Client: The target is a GST N-terminal domain-containing protein from Pseudomonadota: MKPILFILNMPFEDGPGKMWVCSHCAMIEGALQFNLHWQEHVDIRRIDFAKPREQVVELLGEDNQWLPVLILKDKRTITDPVAIINHLANEFGGAAAHP
The starting antibody Fv is: VH: EVQLVESGGGLVQPGGSLRLSCAASGFTFSSYDMNWVRQAPGKGLEWVSWIDDDGSLIYYADSVKGRFTISRDNAKNSLSLQMNSLRDEDTAVYYCARDDHSTILSGPDVWGQGTTVTVSS VL: DIQMTQSPSSVSASVGDRVTITCRASQGINKYLAWYQQKPGKAPKFLIYAAKKLQSGVPSRFSGSGSGTDFTLTISSLQPEDFATYYCLQYRSQPDTFGGGTKVEIK

Predicted structure:
């Protein structure tokens, strides 16, 4: 099974006329842009902001809808964006998060 | 037809070694995680070890860690369990079982018929 | 490690009875729970995954319920072929752990 990476579709509306990006998800989108080969090894799913986030709920339950989240082959999860980037770089090669 | 067939069981003395094999057919073996699960006579099921699809991640039950080694050969569609320093409590039927990788929602879905290991002086 | 407490350890029942088996996890496992049926001398048979999803070919009299820590397998109308031992398995986190089993035997 490929690891599953859930990130928010961005930009998203939250409040009338207010558009946002998730800073954690944006960091990961940037890393994906410079590590295009990761898309062959990771099941990347972009999720709409509004709850319920049905794909996330199906795998993690209603109480665990925080994004971003990387779900590993052994069902462990990583939510810290730097840790997600470094995990992907360690497993599949490419550019890691600069300290 | 999806099939798993264990072999290599037998009678062995305490402290001895044995190597179990599991031959897979009817599916793309390299796309599945694999398990060993054992059952002592008259007892319940006990998970023993797990190996992911490419062999890069491995887990063992505490009771076998350091003595047993799980491995796979995806070119030969085979799973192996090397058992060293065998003890009386290792006496069991040993099953191999596959984990469906198409979803993380599924547990071990296909099991072999098992092979019997008896550790006795 | 996540401990699975399965109850009862055995139940005597007649054909046509409704049978309920429970498993309790020592910590939350979401829906990552499977049920297996095992007859003497045979490998376990996969019945239910994700707490309540029936595996293909499993009769509809079998059902699963629960989420989090408390789970139930129900056989709505027991048939002669259902006399067996049933196991739950949590597969949320390694090591995977089985319940102790429930033997369903003829009354």
């Amino acid at each position: 099974m490929k690891p599953i990476l859930f990130i928010l579709n961005m930009p998203f509306e939250d409040g009338p006329g207010k558009m946002w990006v998730c800073s954690h998800c944006a960091m990961i989108e940037g890393a994906l842009q410079f590590n295009l080969h990761w898309q062959e090894h990771v099941d990347i799913r972009r999720i709409d902001f509004a709850k319920p986030r049905e794909q996330v709920v199906e795998l993690l339950g209603e109480d665990n809808q925080w994004l971003p989240v990387l779900i590993l082959k052994d069902k462990r999860t990583i939510t810290d964006p730097v840790a997600i980037i470094n995990h992907l770089a360690n497993e599949f090669g490419g550019a890691a998060a600069h300290p | 037809e999806v099939q798993l067939v264990e072999s290599g069981g037998g009678l062995v003395q305490p402290g001895g070694s044995l190597r179990l094999s599991c031959a897979a057919s009817g599916f793309t073996f390299s796309s599945y995680d694999m398990n060993w699960v054992r059952q002592a006579p008259g007892k319940g099921l006990e998970w023993v070890s797990w190996i992911d699809d490419d062999g890069s991640l491995i887990y063992y039950a505490d009771s076998v860690k350091g003595r047993f080694t799980i491995s796979r050969d995806n070119a030969k569609n085979s799973l192996s369990l090397q058992m060293n320093s065998l003890r009386d409590e290792d006496t069991a039927v040993y099953y191999c079982a596959r984990d469906d990788h198409s979803t993380i929602l599924s547990g071990p879905d296909v099991w072999g018929q098992g092979t019997t290991v008896t550790v006795s002086s | 490690d996540i401990q699975m407490t399965q109850s009862p350890s055995s139940v005597s029942a007649s054909v046509g009875d409704r049978v309920t088996i429970t498993c309790r996890a020592s910590q939350g496992i979401n829906k990552y729970l499977a049920w297996y049926q095992q007859k003497p001398g045979k490998a376990p048979k996969f019945l239910i995954y994700a707490a309540k999803k029936l595996q293909s070919g499993v009769p509809s009299r079998f059902s699963g319920s629960g989420s989090g820590t408390d789970f139930t397998l129900t056989i709505s109308s027991l048939q002669p072929e259902d006399f067996a031992t049933y196991y739950c398995l949590q597969y949320r986190s390694q090591p995977d752990t089985f319940g102790g089993g429930t033997k369903v035997e003829i009354k």

Consultant: Every structure and outcome here is a computer prediction, not a measurement.

Client: Numbering each chain sequentially, with H: and L: for the antibody's heavy and light chains, what does phenylalanine in place of L:Lys31 do?

Consultant: Predicted binding is reduced. This CDR-L1 lysine lies against target Glu58, forming a salt bridge and a hydrogen bond to its backbone. A phenylalanine side chain can form neither, which may explain the loss, though the mutant cannot be placed reliably. The starting design remains the template.

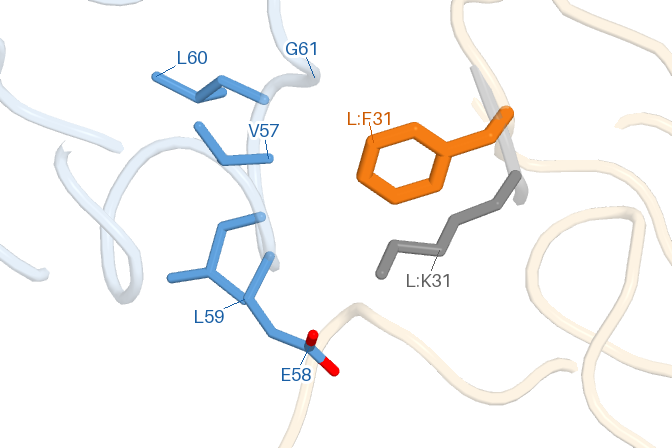
Phenylalanine (orange) in place of L:Lys31 (gray), with target Val57 to Gly61 (blue). The close-ups each come from a single predicted structure, whose polar contacts are dashed; a bond that most other predictions lack is treated as absent in the text.

Client: And alanine in place of H:His101, in CDR-H3?

Consultant: It is predicted to improve binding and becomes the template. Histidine rests on target Met1 and hydrogen-bonds to its backbone, while alanine bonds backbone to backbone. The ring appears unnecessary for holding this chain end.

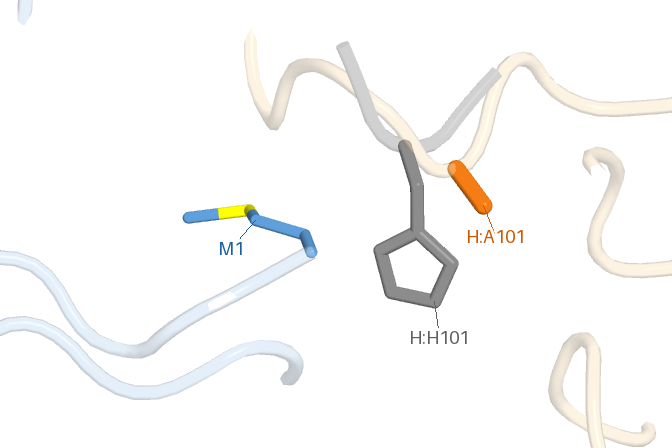
Alanine in place of H:His101, with target Met1.

Client: What about leucine in place of L:Gln94, in CDR-L3?

Consultant: Predicted binding is unchanged, so glutamine stays. It has no lasting contact, and leucine only grazes target Asp74.

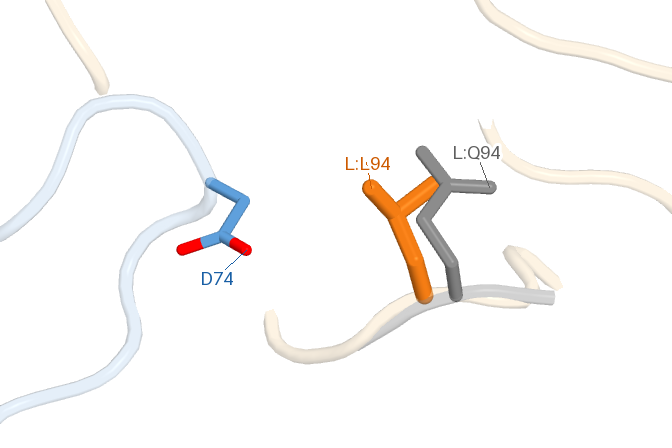
Leucine in place of L:Gln94, with target Asp74.

Client: Tryptophan in place of L:Asn30, in CDR-L1?

Consultant: Predicted affinity increases greatly, making this the template. Asparagine contacts only target Leu60. Tryptophan covers target Val57, Leu60 and Gly61 and hydrogen-bonds to the backbone of Val57 and Glu58, while L:Tyr32 settles against target Leu59. A broad ring over this helix end seems to outweigh two lost links to target Glu58, a hydrogen bond from L:Lys31 and a salt bridge from L:Lys53.

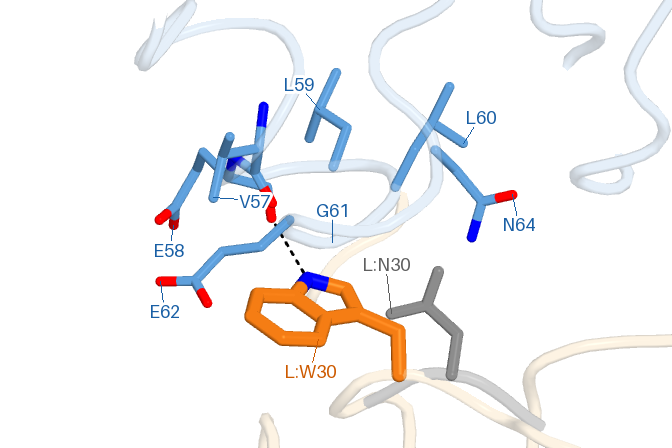
Tryptophan in place of L:Asn30, with target Val57 to Glu62.

Client: How about phenylalanine in place of L:Trp30?

Consultant: By the model, it is about as likely to bind, and tryptophan stays. Phenylalanine lies across target Glu58 to Gly61 without tryptophan's hydrogen bonds, and L:Lys31 regains its own. Aromatic coverage probably matters more than those particular bonds.

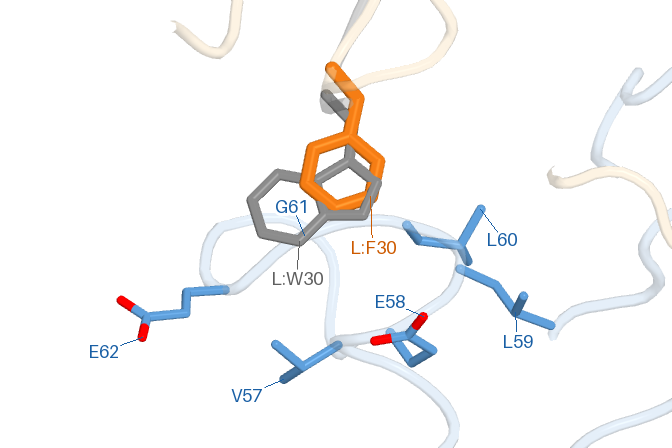
Phenylalanine in place of L:Trp30, with target Val57 to Glu62.

Client: Histidine in place of L:Tyr91, in CDR-L3?

Consultant: Predicted binding is improved, and this mutant becomes the template. Both residues bond to target Lys75 through their backbone, but histidine replaces tyrosine's packing with a side-chain hydrogen bond. That may help, though other contacts move too. H:Asp53 takes over from H:Ala101 in bonding to target Met1, H:Ile104 shifts from target Lys75 to Ile71, and L:Lys31 loses its salt bridge.

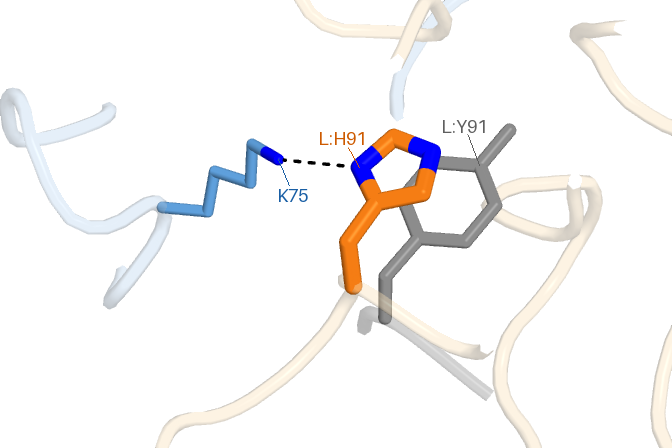
Histidine in place of L:Tyr91, with target Lys75.

Client: What does serine in place of H:Trp50, in CDR-H2, do?

Consultant: It is predicted to destabilize the complex greatly, so tryptophan stays. Direct contacts hardly explain this, since tryptophan only brushes target Lys73 and serine has no stable contact. The ring may brace its neighbours: without it, H:Leu57 slips from target Asp74 to Lys73, and H:Ile104 leaves target Ile71.

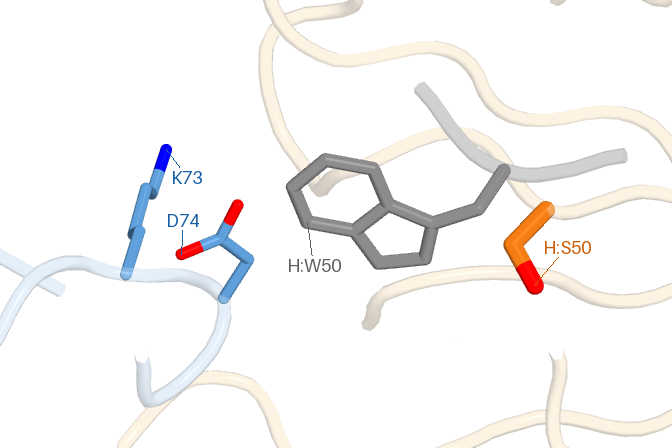
Serine in place of H:Trp50, with target Lys73 and Asp74.

Client: And tyrosine in place of H:Asp52, in the same loop?

Consultant: Predicted affinity holds level, and the template is kept. H:Asp52, H:Asp53 and H:Asp54 all form salt bridges with target Lys73, and the mutant loses them. Tyrosine still leans on that lysine and bonds to the backbone of target Met1 instead of H:Asp53, while H:Ser56 gains a hydrogen bond to the lysine. The exchanges apparently balance.

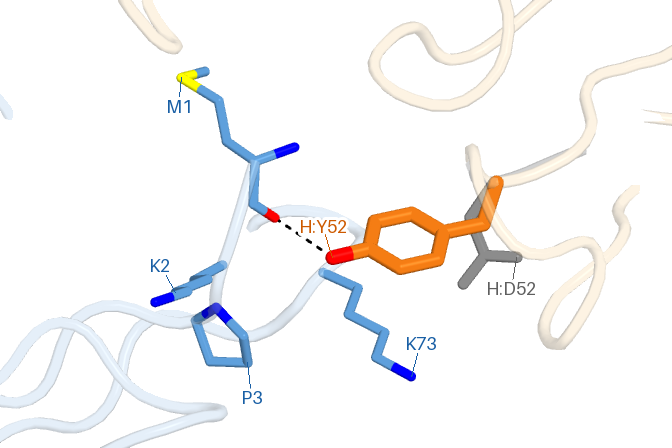
Tyrosine in place of H:Asp52, with target Met1 to Pro3 and Lys73.

Client: Lysine in place of L:Trp30?

Consultant: The mutant is far less likely to bind, by the model, and is set aside. Its position on the target is uncertain, but a flexible, charged chain is plausibly a poor substitute for a ring covering target Leu60 and Gly61.

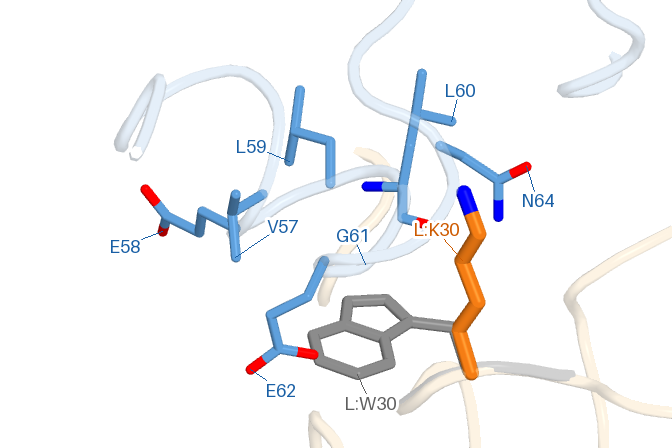
Lysine in place of L:Trp30, laid onto the template's pose, with target Val57 to Glu62.

Client: What about leucine in place of H:Ala101?

Consultant: Predicted binding is unchanged, so alanine stays. Both rest against target Met1. Since the larger leucine is tolerated, alanine's advantage over histidine is probably not just its size.

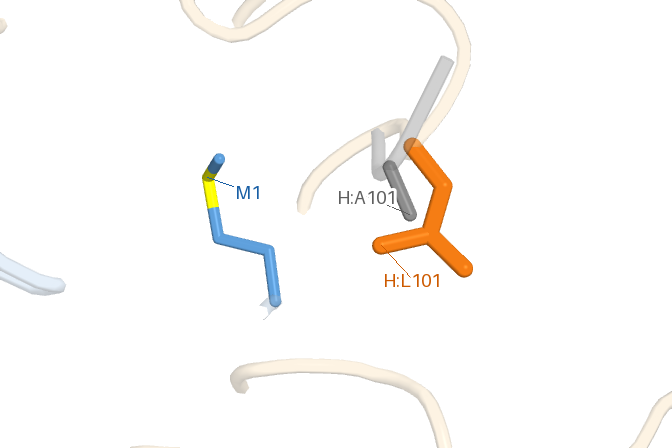
Leucine in place of H:Ala101, with target Met1.

Client: Glycine in place of H:Leu105, in CDR-H3?

Consultant: Predicted affinity decreases sharply, and leucine is retained. It sits against Glu58 and Leu59 of the target helix, whereas glycine holds nothing and may loosen the loop. New links from H:Tyr59 to target Arg76 and from L:Lys31 to target Glu58 do not compensate.

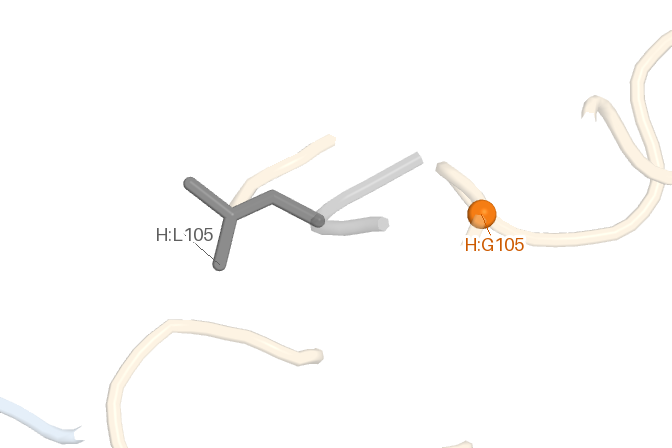
Glycine in place of H:Leu105, with the template laid onto the mutant's pose and no target residue near enough to draw.

Client: How does arginine in place of L:Trp30 fare?

Consultant: It is predicted to impair binding severely, so tryptophan stays. Arginine touches target Leu60 and hydrogen-bonds to Thr77, but gives up target Gly61 and the bonds to Val57 and Glu58. As with lysine, a long cationic chain seems unable to replace the ring.

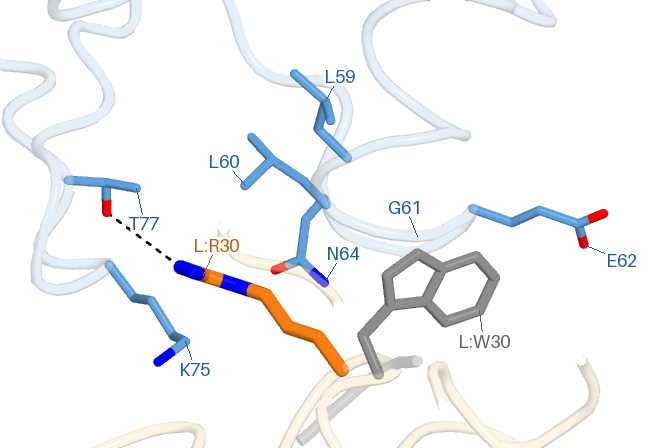
Arginine in place of L:Trp30, with target Leu59 to Glu62 and Thr77.

Client: Threonine in place of H:Leu105?

Consultant: Predicted binding is reduced, and the template stands. Shorter and more polar, threonine scarcely reaches target Glu58 and Leu59. Together with glycine's larger loss, this suggests that leucine's nonpolar reach matters.

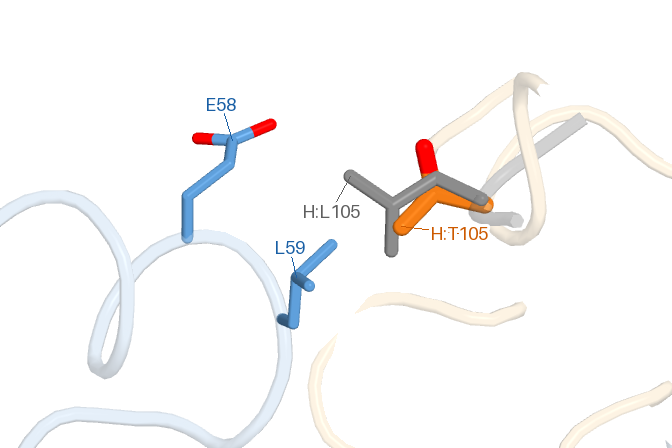
Threonine in place of H:Leu105, with target Glu58 and Leu59.

Client: And asparagine in place of H:Tyr59, in CDR-H2?

Consultant: Predicted affinity is about the same, so tyrosine stays. It lies against target Asp74 and hydrogen-bonds to it, while asparagine only skims it. Even a well-formed contact can apparently contribute little.

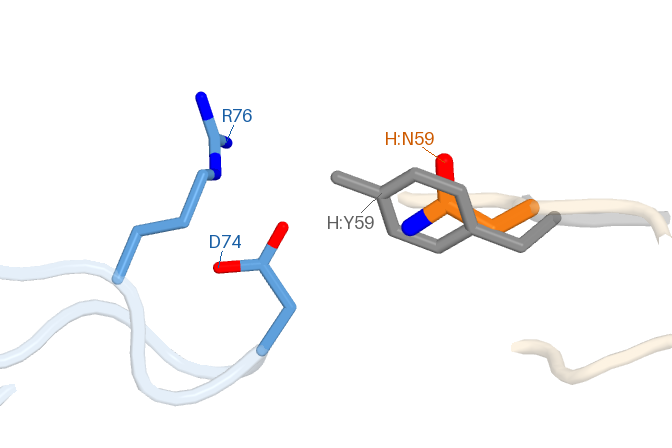
Asparagine in place of H:Tyr59, with target Asp74 and Arg76.

Client: What about asparagine in place of L:Lys31?

Consultant: Predicted binding is greatly reduced, and lysine is kept. The local contacts do not explain it: lysine has no persistent contact in this template, whereas asparagine bonds to the backbone of target Glu58. The antibody does shift, so perhaps positive charge near that glutamate helps orient it, which would also fit the loss with phenylalanine.

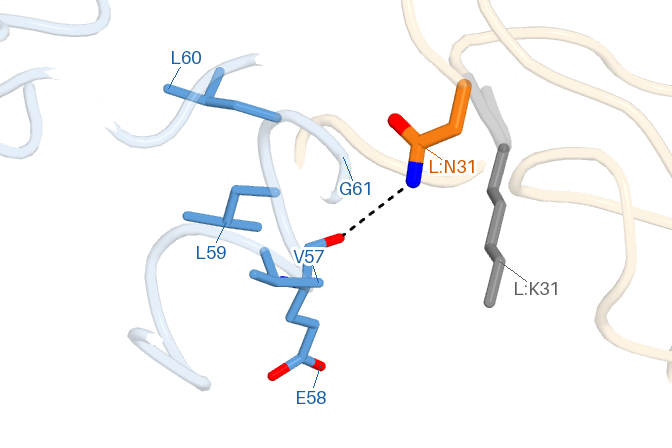
Asparagine in place of L:Lys31, with target Val57 to Gly61.

Client: Glutamine in place of H:Ile104, in CDR-H3?

Consultant: It is predicted to destabilize the complex, so isoleucine stays. Isoleucine nestles among target Met1, Ile4, Leu59 and Ile71. Glutamine instead hydrogen-bonds with target Leu72 and Lys75, and H:Leu105 loses target Leu59. The polar bonds seem not to repay leaving that hydrophobic patch.

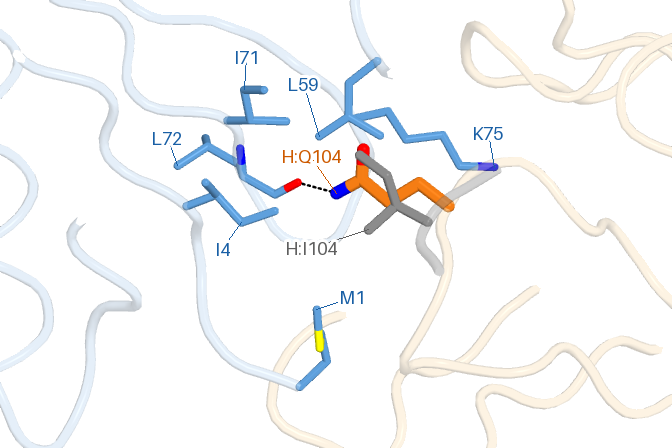
Glutamine in place of H:Ile104, with target Met1, Ile4, Leu59, Ile71, Leu72 and Lys75.

Client: Aspartate in place of L:His91?

Consultant: Predicted affinity decreases, and histidine stays. Aspartate keeps the backbone bond to target Lys75 and turns the side-chain hydrogen bond into a salt bridge, while H:Ile104 leaves target Ile71. That shift, or the cost of stripping water from a charge, may outweigh the bridge.

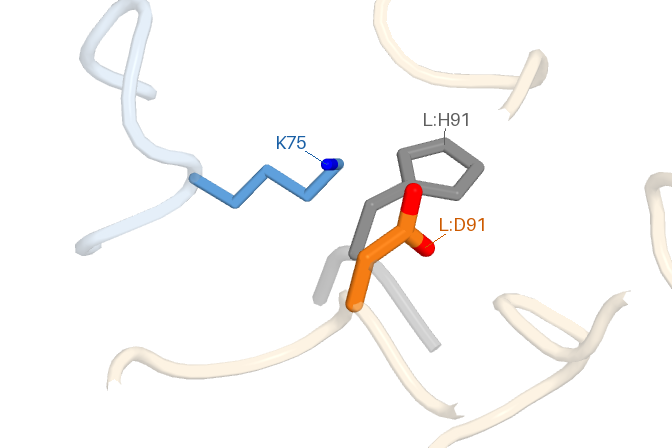
Aspartate in place of L:His91, with target Lys75.

Client: Which design ranks best overall?

Consultant: The one carrying H:Ala101, L:Trp30 and L:His91, which by the model is far more likely to bind than the start: VH: EVQLVESGGGLVQPGGSLRLSCAASGFTFSSYDMNWVRQAPGKGLEWVSWIDDDGSLIYYADSVKGRFTISRDNAKNSLSLQMNSLRDEDTAVYYCARDDASTILSGPDVWGQGTTVTVSS VL: DIQMTQSPSSVSASVGDRVTITCRASQGIWKYLAWYQQKPGKAPKFLIYAAKKLQSGVPSRFSGSGSGTDFTLTISSLQPEDFATYYCLQHRSQPDTFGGGTKVEIK

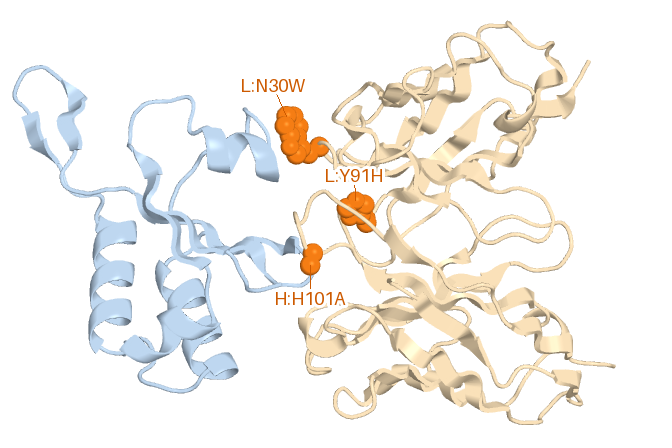
The whole final complex, with the target pale blue, the antibody pale orange and side chains differing from the start as orange spheres.

Client: So what does this target want from a binder?

Consultant: The predictions favor nonpolar side chains at H:Ile104, in the target's hydrophobic patch, and at H:Leu105, against its helix. They favor an aromatic ring at L:30, either tryptophan or phenylalanine, over the helix end. Target Lys75 is best met by histidine at L:91, alongside L:Tyr32 and L:Arg92. H:Trp50 and L:Lys31 are worth keeping despite little direct contact.

The CDR-H2 aspartates pair with target Lys73, though H:52 also accepts tyrosine. H:101 suits alanine or leucine, and H:59 and L:94 tolerate the edits tried. The predictions disfavor positive charge at L:30, aspartate at L:91, and trading the nonpolar contacts of H:104 or H:105 for polar or missing side chains.